Researcher: The most distinctive feature of this site is a single glutamate on the target, which several of the binder's side chains converge on. Before we get to it, what are the two chains?

Modeller: The target is the nucleoside diphosphate kinase regulator from Pelagibacterium, possibly one domain of it. The binder is a minibinder of 88 residues.

Target sequence: MSLFQVDGALPEIVVSRDDFIILSKLASAANTETGEDLIGELERATIAETETLPANVVRMGATVSYSIAGEAPRTVRLVYPADADIASGAISVLTPIGTALLGLKPGQSIGWTATDGRELQLKVIAVFGGSYDAGRPQQRASAPETPEDPGPFAA
Starting design: SREEYERAYRAVVRKLKRFLVEDLGVDPEEADELIREQFERLARRTGLPSGKEFAISMFAKGFSPENLLRMQKVLLKRRVERRRRAAQ

Here is the predicted structure of the unmutated complex.
Amino acid sequence: MSLFQVDGALPEIVVSRDDFIILSKLASAANTETGEDLIGELERATIAETETLPANVVRMGATVSYSIAGEAPRTVRLVYPADADIASGAISVLTPIGTALLGLKPGQSIGWTATDGRELQLKVIAVFGGSYDAGRPQQRASAPETPEDPGPFAA
Amino acid sequence: SREEYERAYRAVVRKLKRFLVEDLGVDPEEADELIREQFERLARRTGLPSGKEFAISMFAKGFSPENLLRMQKVLLKRRVERRRRAAQ
């Protein structure tokens, strides 16, 4: 089931080229309804070069302040599933809210249908930070083997 | 190599057509058009000259043929459903 579209205006979303590639792979591999919703959002997104993505656009790693109608504002950091942590406010992009936030900027709204059938609308208030690219520091112990991405044809 | 990527692209296209025709009941000529339009749309959105070049670019960035196939099945299924709903 797709994200609910706001009547009279479909919000334009912008995704960096790097995020588009990584998130398309992630969503395709998940084989879940949320993964399918993310694929749909990525397909309709405007693709920007990573270096030129505006700082106020929600990208992987961004801290986002948003509100849902009738509720107080919330702040989350948008992360990959393995880094999700409710206690620290890190929300997976492979969740309904995480998928809805991707590519929005302050002032934009997007709707979706909750699991119980309610139609909800999310509005982005503020966006901070955003680089998920800090480079992996060396681990405290000796570095383990680095997985190589074998590409599409490597055995 | 580009030749391996082109072979993978052709295999993905064949599998997509089989999916559209056999699983979704799409007419073979319509299936060809849907697949072509889908890849051309993605090429335009990513600044590439053709659907084939889009697929090659994705493979070069680490997409497996299976990932591309799954992504396109999702998108094509949604497009078929939208077209059928609009025809009611």

Researcher: So the glutamate is the target's E43. What meets it, and what surrounds it?

Modeller: In the starting model, the binder's R41 and R79 each form a salt bridge with E43, L75 packs against it, and R45 hydrogen-bonds to the backbone there. Nearby, the binder's R78 pairs with the target's D37, and V74 sits on E36 and I39. Further along, the target offers a second helical surface, F20 to A29, where the binder's K61, F63, R70 and M71 make contact. Everything here is computed, the structures and the binding effects alike; no laboratory measurement stands behind any of it.

Researcher: Begin with L75E. L75 is in the binder's fourth helix and packs on the target's I39 and E43. What does the mutation do?

Modeller: It is predicted to be severely damaging, so the working design stays as it is. With E75 the model no longer settles on a reliable placement for the binder. A likely reason is charge: the new glutamate replaces a nonpolar side chain right beside the target's own E43.

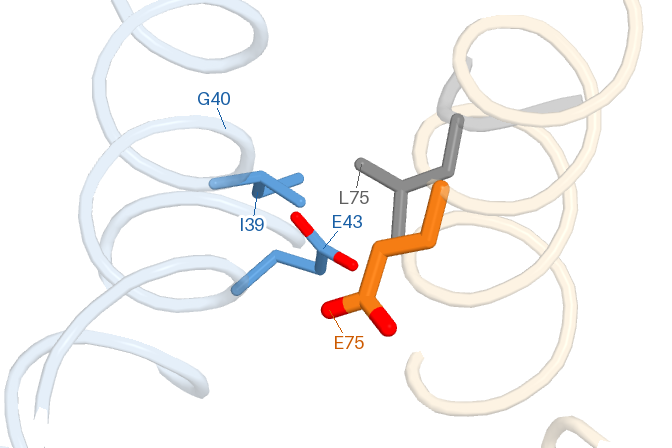
L75E, with the old side chain in gray, the new one in orange and the target's I39, G40 and E43 in blue. Here and below, any dashes link polar atoms that lie close in one sampled model; only those that persist from model to model count as bonds in the text.

Researcher: The next round pairs R41K with P65A. R41, in the second helix, has the salt bridge with the target's E43; P65, at the fourth helix, has no steady contact. How does the pair fare?

Modeller: Predicted binding is essentially unchanged, and the pair is not carried forward. K41 keeps the salt bridge with E43, while A65 gains a backbone-to-backbone hydrogen bond with the target's P152. Lysine and arginine are both positively charged, which probably explains why the link to E43 survives.

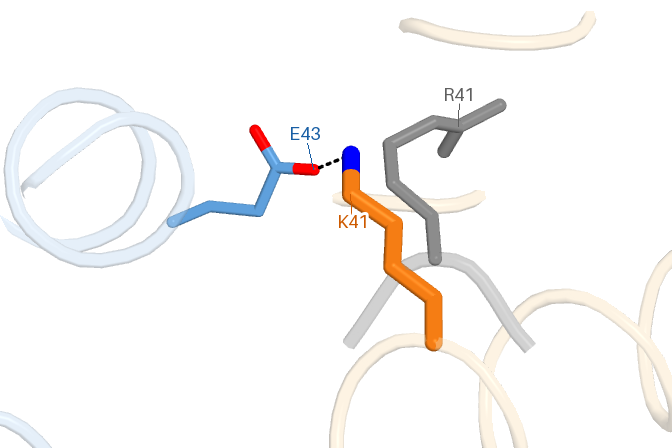
R41K in close-up, with the target's E43.

Researcher: R70K makes a similar swap in the fourth helix. R70's side chain hydrogen-bonds to the backbone of the target's S28 and also packs on that residue. Does lysine serve as well?

Modeller: The mutation is predicted to be tolerated, with no real gain or loss, so R70 stays in the working design. K70 keeps both contacts with S28 and adds a hydrogen bond to the target's N31. It seems that either long, positively charged side chain can do this job.

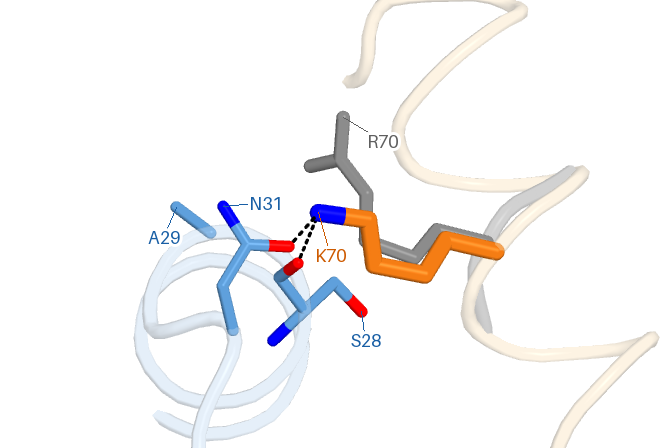
R70K beside the target's S28, A29 and N31.

Researcher: Now R78L, also in the fourth helix. R78 forms a salt bridge with the target's D37, packs on E36 and hydrogen-bonds to E36's backbone. What if leucine takes over?

Modeller: The modelled interface deteriorates badly, and R78 is retained. No dependable arrangement of the two chains comes out of the prediction, so there are no new contacts to read. Leucine has no charge to offer D37, which may be the main loss.

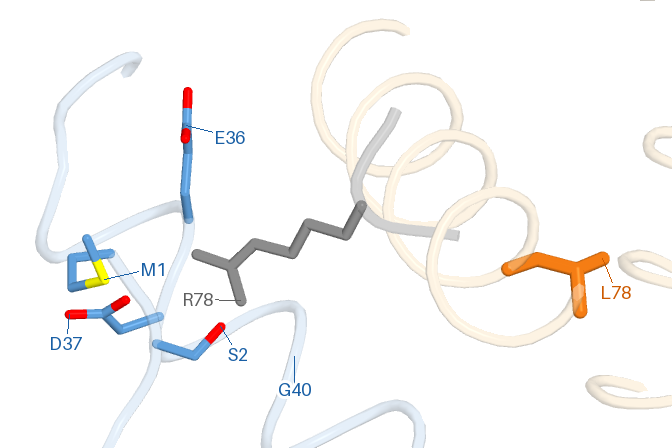
R78L laid onto the earlier design's pose, with the target's M1, S2, E36, D37 and G40.

Researcher: The same R78L returns with G62V. G62 lies in the loop before the fourth helix, and its backbone hydrogen-bonds to the target's K25. Does the second mutation alter the picture?

Modeller: The combination is predicted to be heavily damaging, and neither mutation is kept. Again the binder has no trustworthy position on the target. Since R78L alone already gives this result, the round says little about G62V, which could be harmful or harmless.

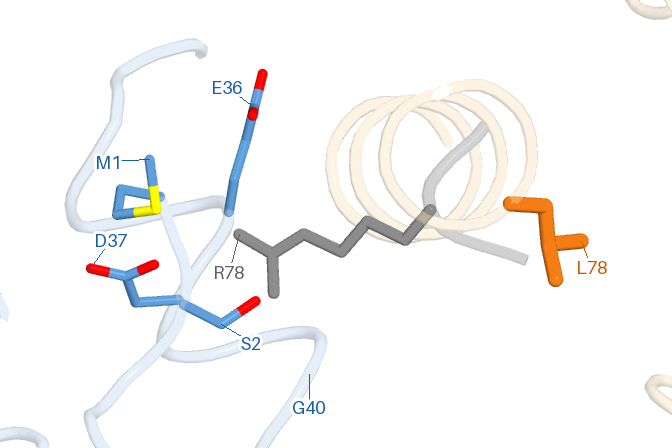
R78L from the double mutant, laid onto the earlier design's pose, near the target's M1, S2, E36, D37 and G40.

Researcher: Next to that glycine is F63, which packs on the target's S24 and K25. What happens with F63E?

Modeller: Predicted binding is sharply reduced, so the phenylalanine stays. The model loses its grip on where the binder sits. An inference from size and polarity is that glutamate cannot replace the broad nonpolar surface of the aromatic ring, even with the positively charged K25 close by.

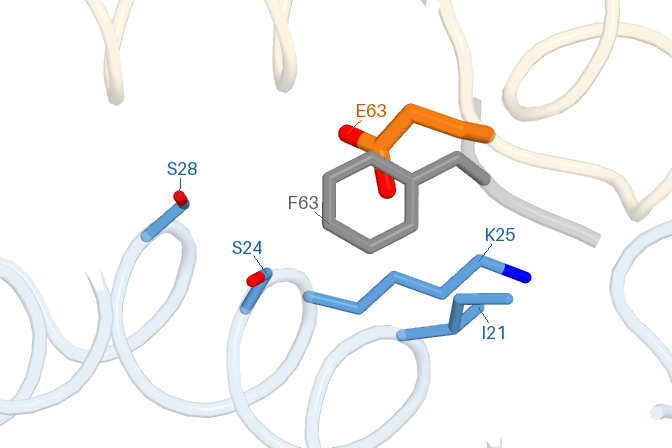
F63E and the target's I21, S24, K25 and S28.

Researcher: F63I keeps that position nonpolar. F63 still has its packing on S24 and K25 to lose. Is isoleucine enough?

Modeller: It is not, according to the prediction: this mutation too is strongly damaging, and the working design is unchanged. The complex again lacks a well-defined pose. Being nonpolar is apparently insufficient here, and the flat aromatic ring that both replacements lack may be what matters.

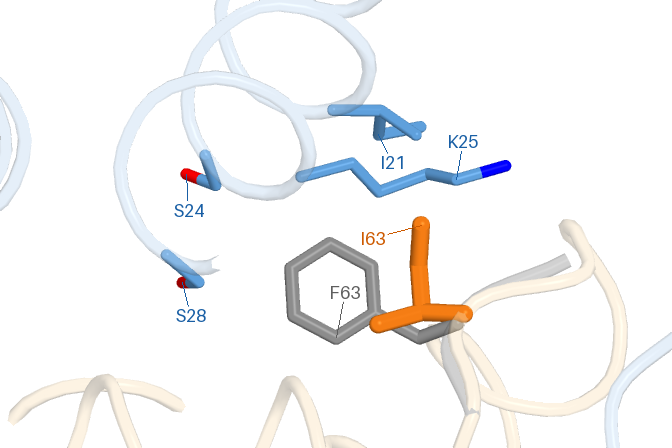
F63I laid onto the earlier design's pose, with the target's I21, S24, K25 and S28.

Researcher: Back to R78, with its salt bridge to D37 and its contacts with E36. What does R78E do?

Modeller: The modelled interface deteriorates by a wide margin, and R78 remains. As with leucine, the prediction offers no stable docking. Here the likely problem is plain: a negative side chain now faces the target's negative E36 and D37.

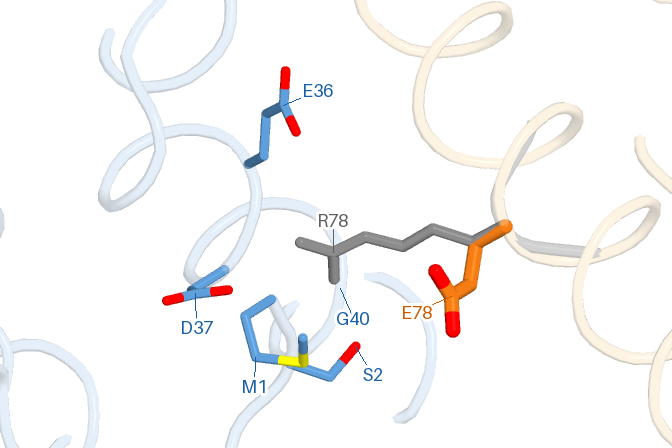
R78E laid onto the earlier design's pose, with the target's M1, S2, E36, D37 and G40.

Researcher: N67L is next. N67, in the fourth helix, makes only slight contact with the target's S28 and A29. What does leucine bring?

Modeller: It is predicted to be advantageous, a clear improvement, and L67 joins the working design. The new side chain packs properly on both S28 and A29. Leucine is larger and less polar than asparagine, so it probably covers this part of the helix better.

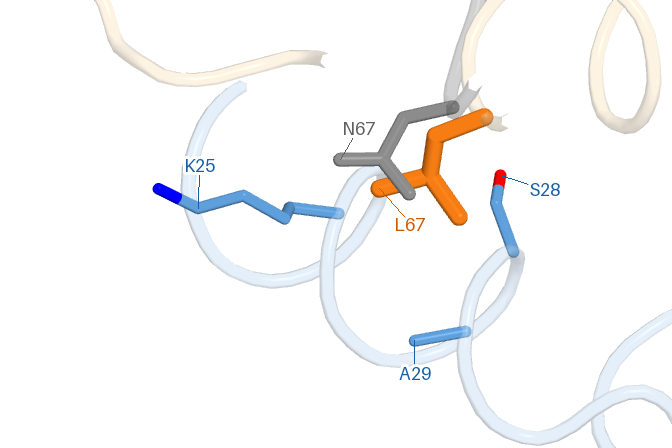
N67L against the target's K25, S28 and A29.

Researcher: With L67 in place, consider L75V. L75 still packs on the target's I39 and E43, and valine is only a little smaller. Does the difference matter?

Modeller: A great deal, in the prediction: binding is much reduced, and L75 is kept. V75 still packs on E43 but no longer on I39, plausibly because its side chain is shorter. Contacts shift elsewhere too. The binder's T46 loses its packing on F20 and F63 its packing on K25, while L67 trades S28 for S24 and R70 packs on S28.

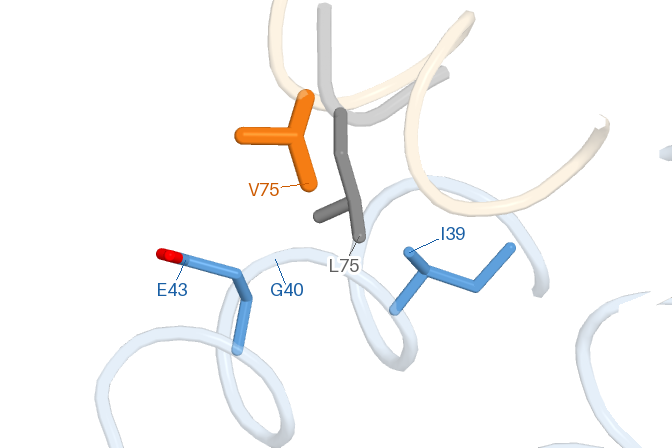
L75V with the target's I39, G40 and E43.

Researcher: L75P and R78N come together. L75 packs on I39 and E43; R78 has the D37 salt bridge and the E36 contacts. What is the result?

Modeller: The pair is predicted to be very damaging, and both original residues stay. No convincing complex forms in the model. Proline tends to disrupt helices and asparagine carries no charge for D37, so either change could be responsible; the round cannot divide the blame.

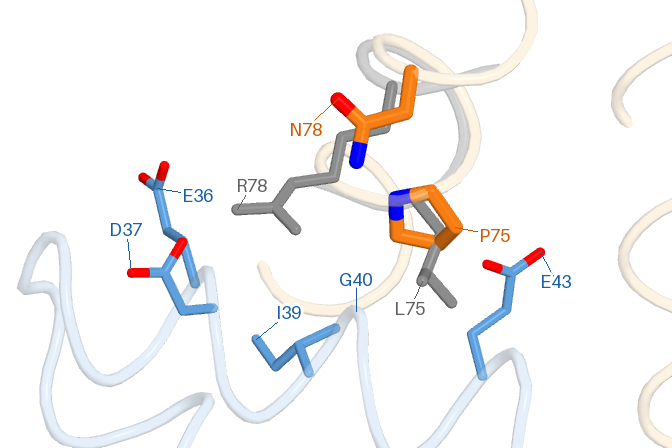
R78N and L75P laid onto the earlier design's pose, with the target's E36, D37, I39, G40 and E43.

Researcher: Another pair: G62N and M71L. In the present working design G62 only grazes the target's K25, while M71, in the fourth helix, packs on S24. How do they do?

Modeller: Predicted binding falls steeply, and neither is adopted. The binder's location on the target becomes uncertain. Leucine is nonpolar like methionine, so M71L looks the milder change on paper, but nothing here isolates it from G62N.

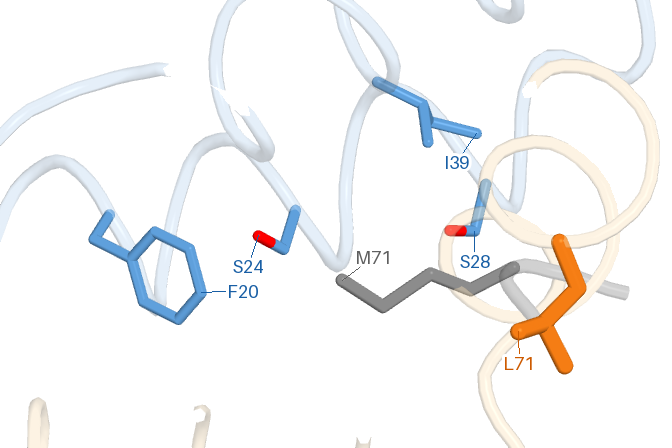
M71L, one of the round's two mutations, laid onto the earlier design's pose with the target's F20, S24, S28 and I39.

Researcher: Then take the glycine alone, with G62Q. The contact at stake is the same light touch on K25. Can the loop accept a glutamine?

Modeller: The mutation is predicted to be severely damaging by itself, so G62 stays. No reliable pose emerges. Such a slight contact does not explain so large an effect; perhaps the loop has no room for a side chain as big as glutamine's.

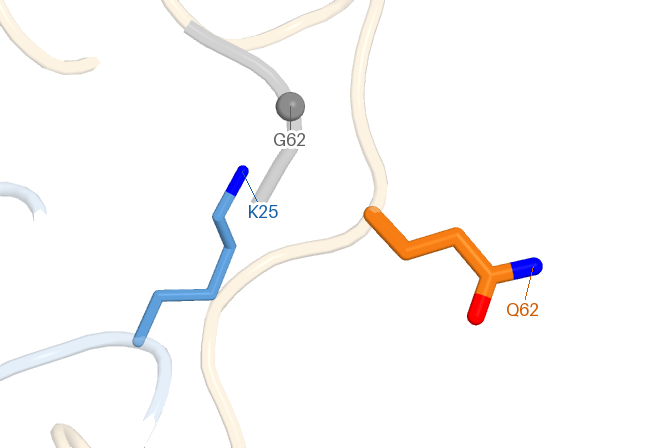
G62Q laid onto the earlier design's pose, beside the target's K25.

Researcher: R70H and L75S are introduced together. R70 hydrogen-bonds to the backbone of S28, and L75 packs on I39 and E43. What follows?

Modeller: The modelled interface deteriorates greatly, and the working design keeps R70 and L75. The two chains do not come together in any consistent way. Serine is small and polar, a poor substitute for leucine against I39, but histidine's share of the damage cannot be told apart.

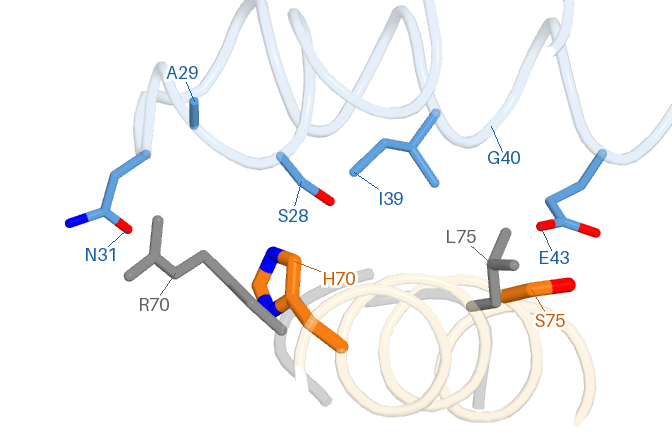
L75S and R70H with the target's S28, A29, N31, I39, G40 and E43.

Researcher: Now S50N with K61N. S50 is in a loop without steady target contact; K61, at the third helix, packs on the target's I21. What changes?

Modeller: Predicted binding is improved, clearly rather than dramatically, and both mutations enter the working design. Yet the contacts barely move: N50 still has no steady partner, and N61 packs on I21 as K61 did. They do not explain the gain, nor which mutation provides it.

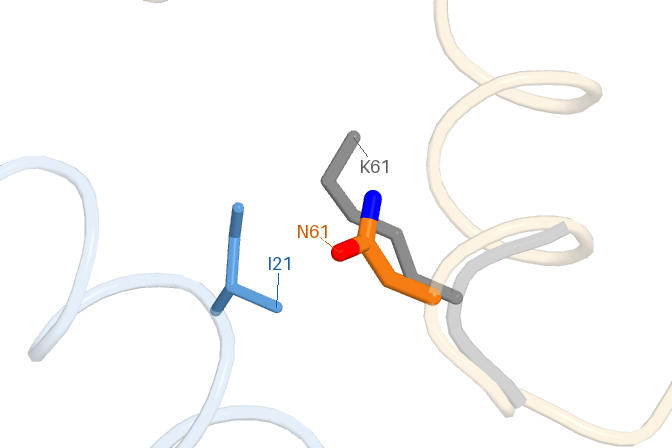
K61N and the target's I21.

Researcher: A8G and R45Q follow. A8, in the first helix, has no steady target contact. R45, in the second, hydrogen-bonds through its side chain to the backbone of the target's E43 and A45. Where does this pair lead?

Modeller: It is predicted to be advantageous, again a clear step, and both are carried forward. Q45 hydrogen-bonds to the backbone of the target's L42, E43 and A45, and packs on E43 and I47. Glutamine's polar, uncharged side chain seems well suited to this backbone. G8 still touches nothing steadily, though its contribution cannot be excluded.

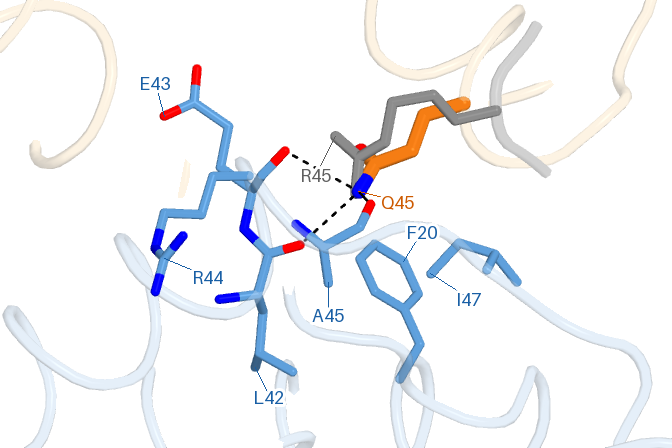
R45Q with the target's F20, L42, E43, R44, A45 and I47.

Researcher: And F54L with L67A? F54, in the third helix, lightly touches the target's F20, while L67 now packs on K25, S28 and A29.

Modeller: Predicted binding is reduced, though without the collapse seen at some other positions, and the working design keeps F54 and L67. A67 only brushes S28, and L54 has no steady contact. R41 gains a hydrogen bond to the backbone of E43, evidently not enough to compensate. Alanine's small size probably costs packing, but F54L may contribute as well.

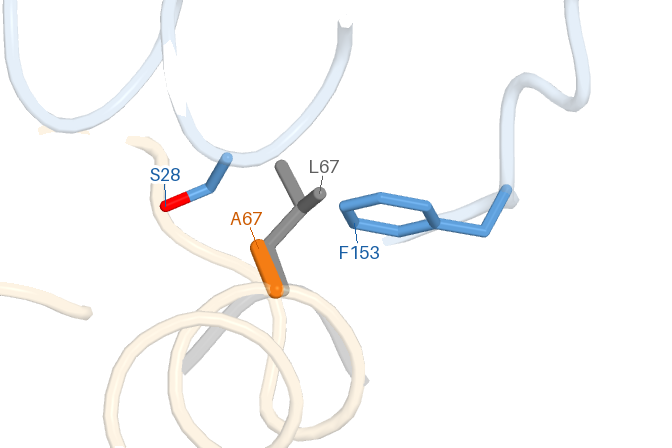
L67A with the target's S28 and F153, the old binder laid onto the new pose.

Researcher: Which design stands at the end?

Modeller: The working design with A8G, R45Q, S50N, K61N and N67L is the best overall, and its predicted binding is far better than the starting design's.

Final design: SREEYERGYRAVVRKLKRFLVEDLGVDPEEADELIREQFERLARQTGLPNGKEFAISMFANGFSPELLLRMQKVLLKRRVERRRRAAQ

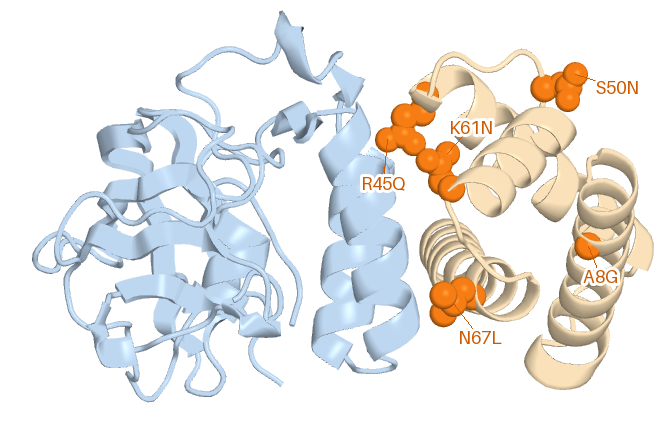
The whole final complex, target in pale blue and binder in pale orange, with the side chains that differ from the start as orange spheres.

Researcher: What, then, does this target want from a binder?

Modeller: Around the target's E43, the predictions favor positive charge at binder positions 41 and 79. Lysine appears as good as arginine at 41, though it was seen only alongside P65A; position 79 was never varied. Position 45 suits a polar side chain that can reach the backbone of L42, E43 and A45, and glutamine looks promising there, with the caveat that A8G came with it.

Position 75 wants leucine. Glutamate and even valine are strongly disfavored, and proline and serine fail in company with other mutations. Its neighbor V74 packs on E36 and I39 throughout, but remains untested.

On the other helical surface, F63 should stay aromatic, since neither a charged nor a branched nonpolar replacement holds up. Position 67 favors leucine over asparagine, and probably over alanine. Position 70 accepts arginine or lysine for the backbone of S28; histidine is unresolved. M71 packs on S24, and whether leucine could replace it is also open.

Researcher: And what should a designer avoid?

Modeller: Avoid replacing R78 with leucine or glutamate; asparagine also looks risky, though it was paired with L75P. One puzzle remains: the final model no longer lists a steady contact for R78, so the case for keeping it rests on those earlier failures. Leave G62 as glycine too, because glutamine alone is predicted to be ruinous. Finally, contacts are not the whole story: the S50N and K61N pair helps in the predictions without any visible change at the interface.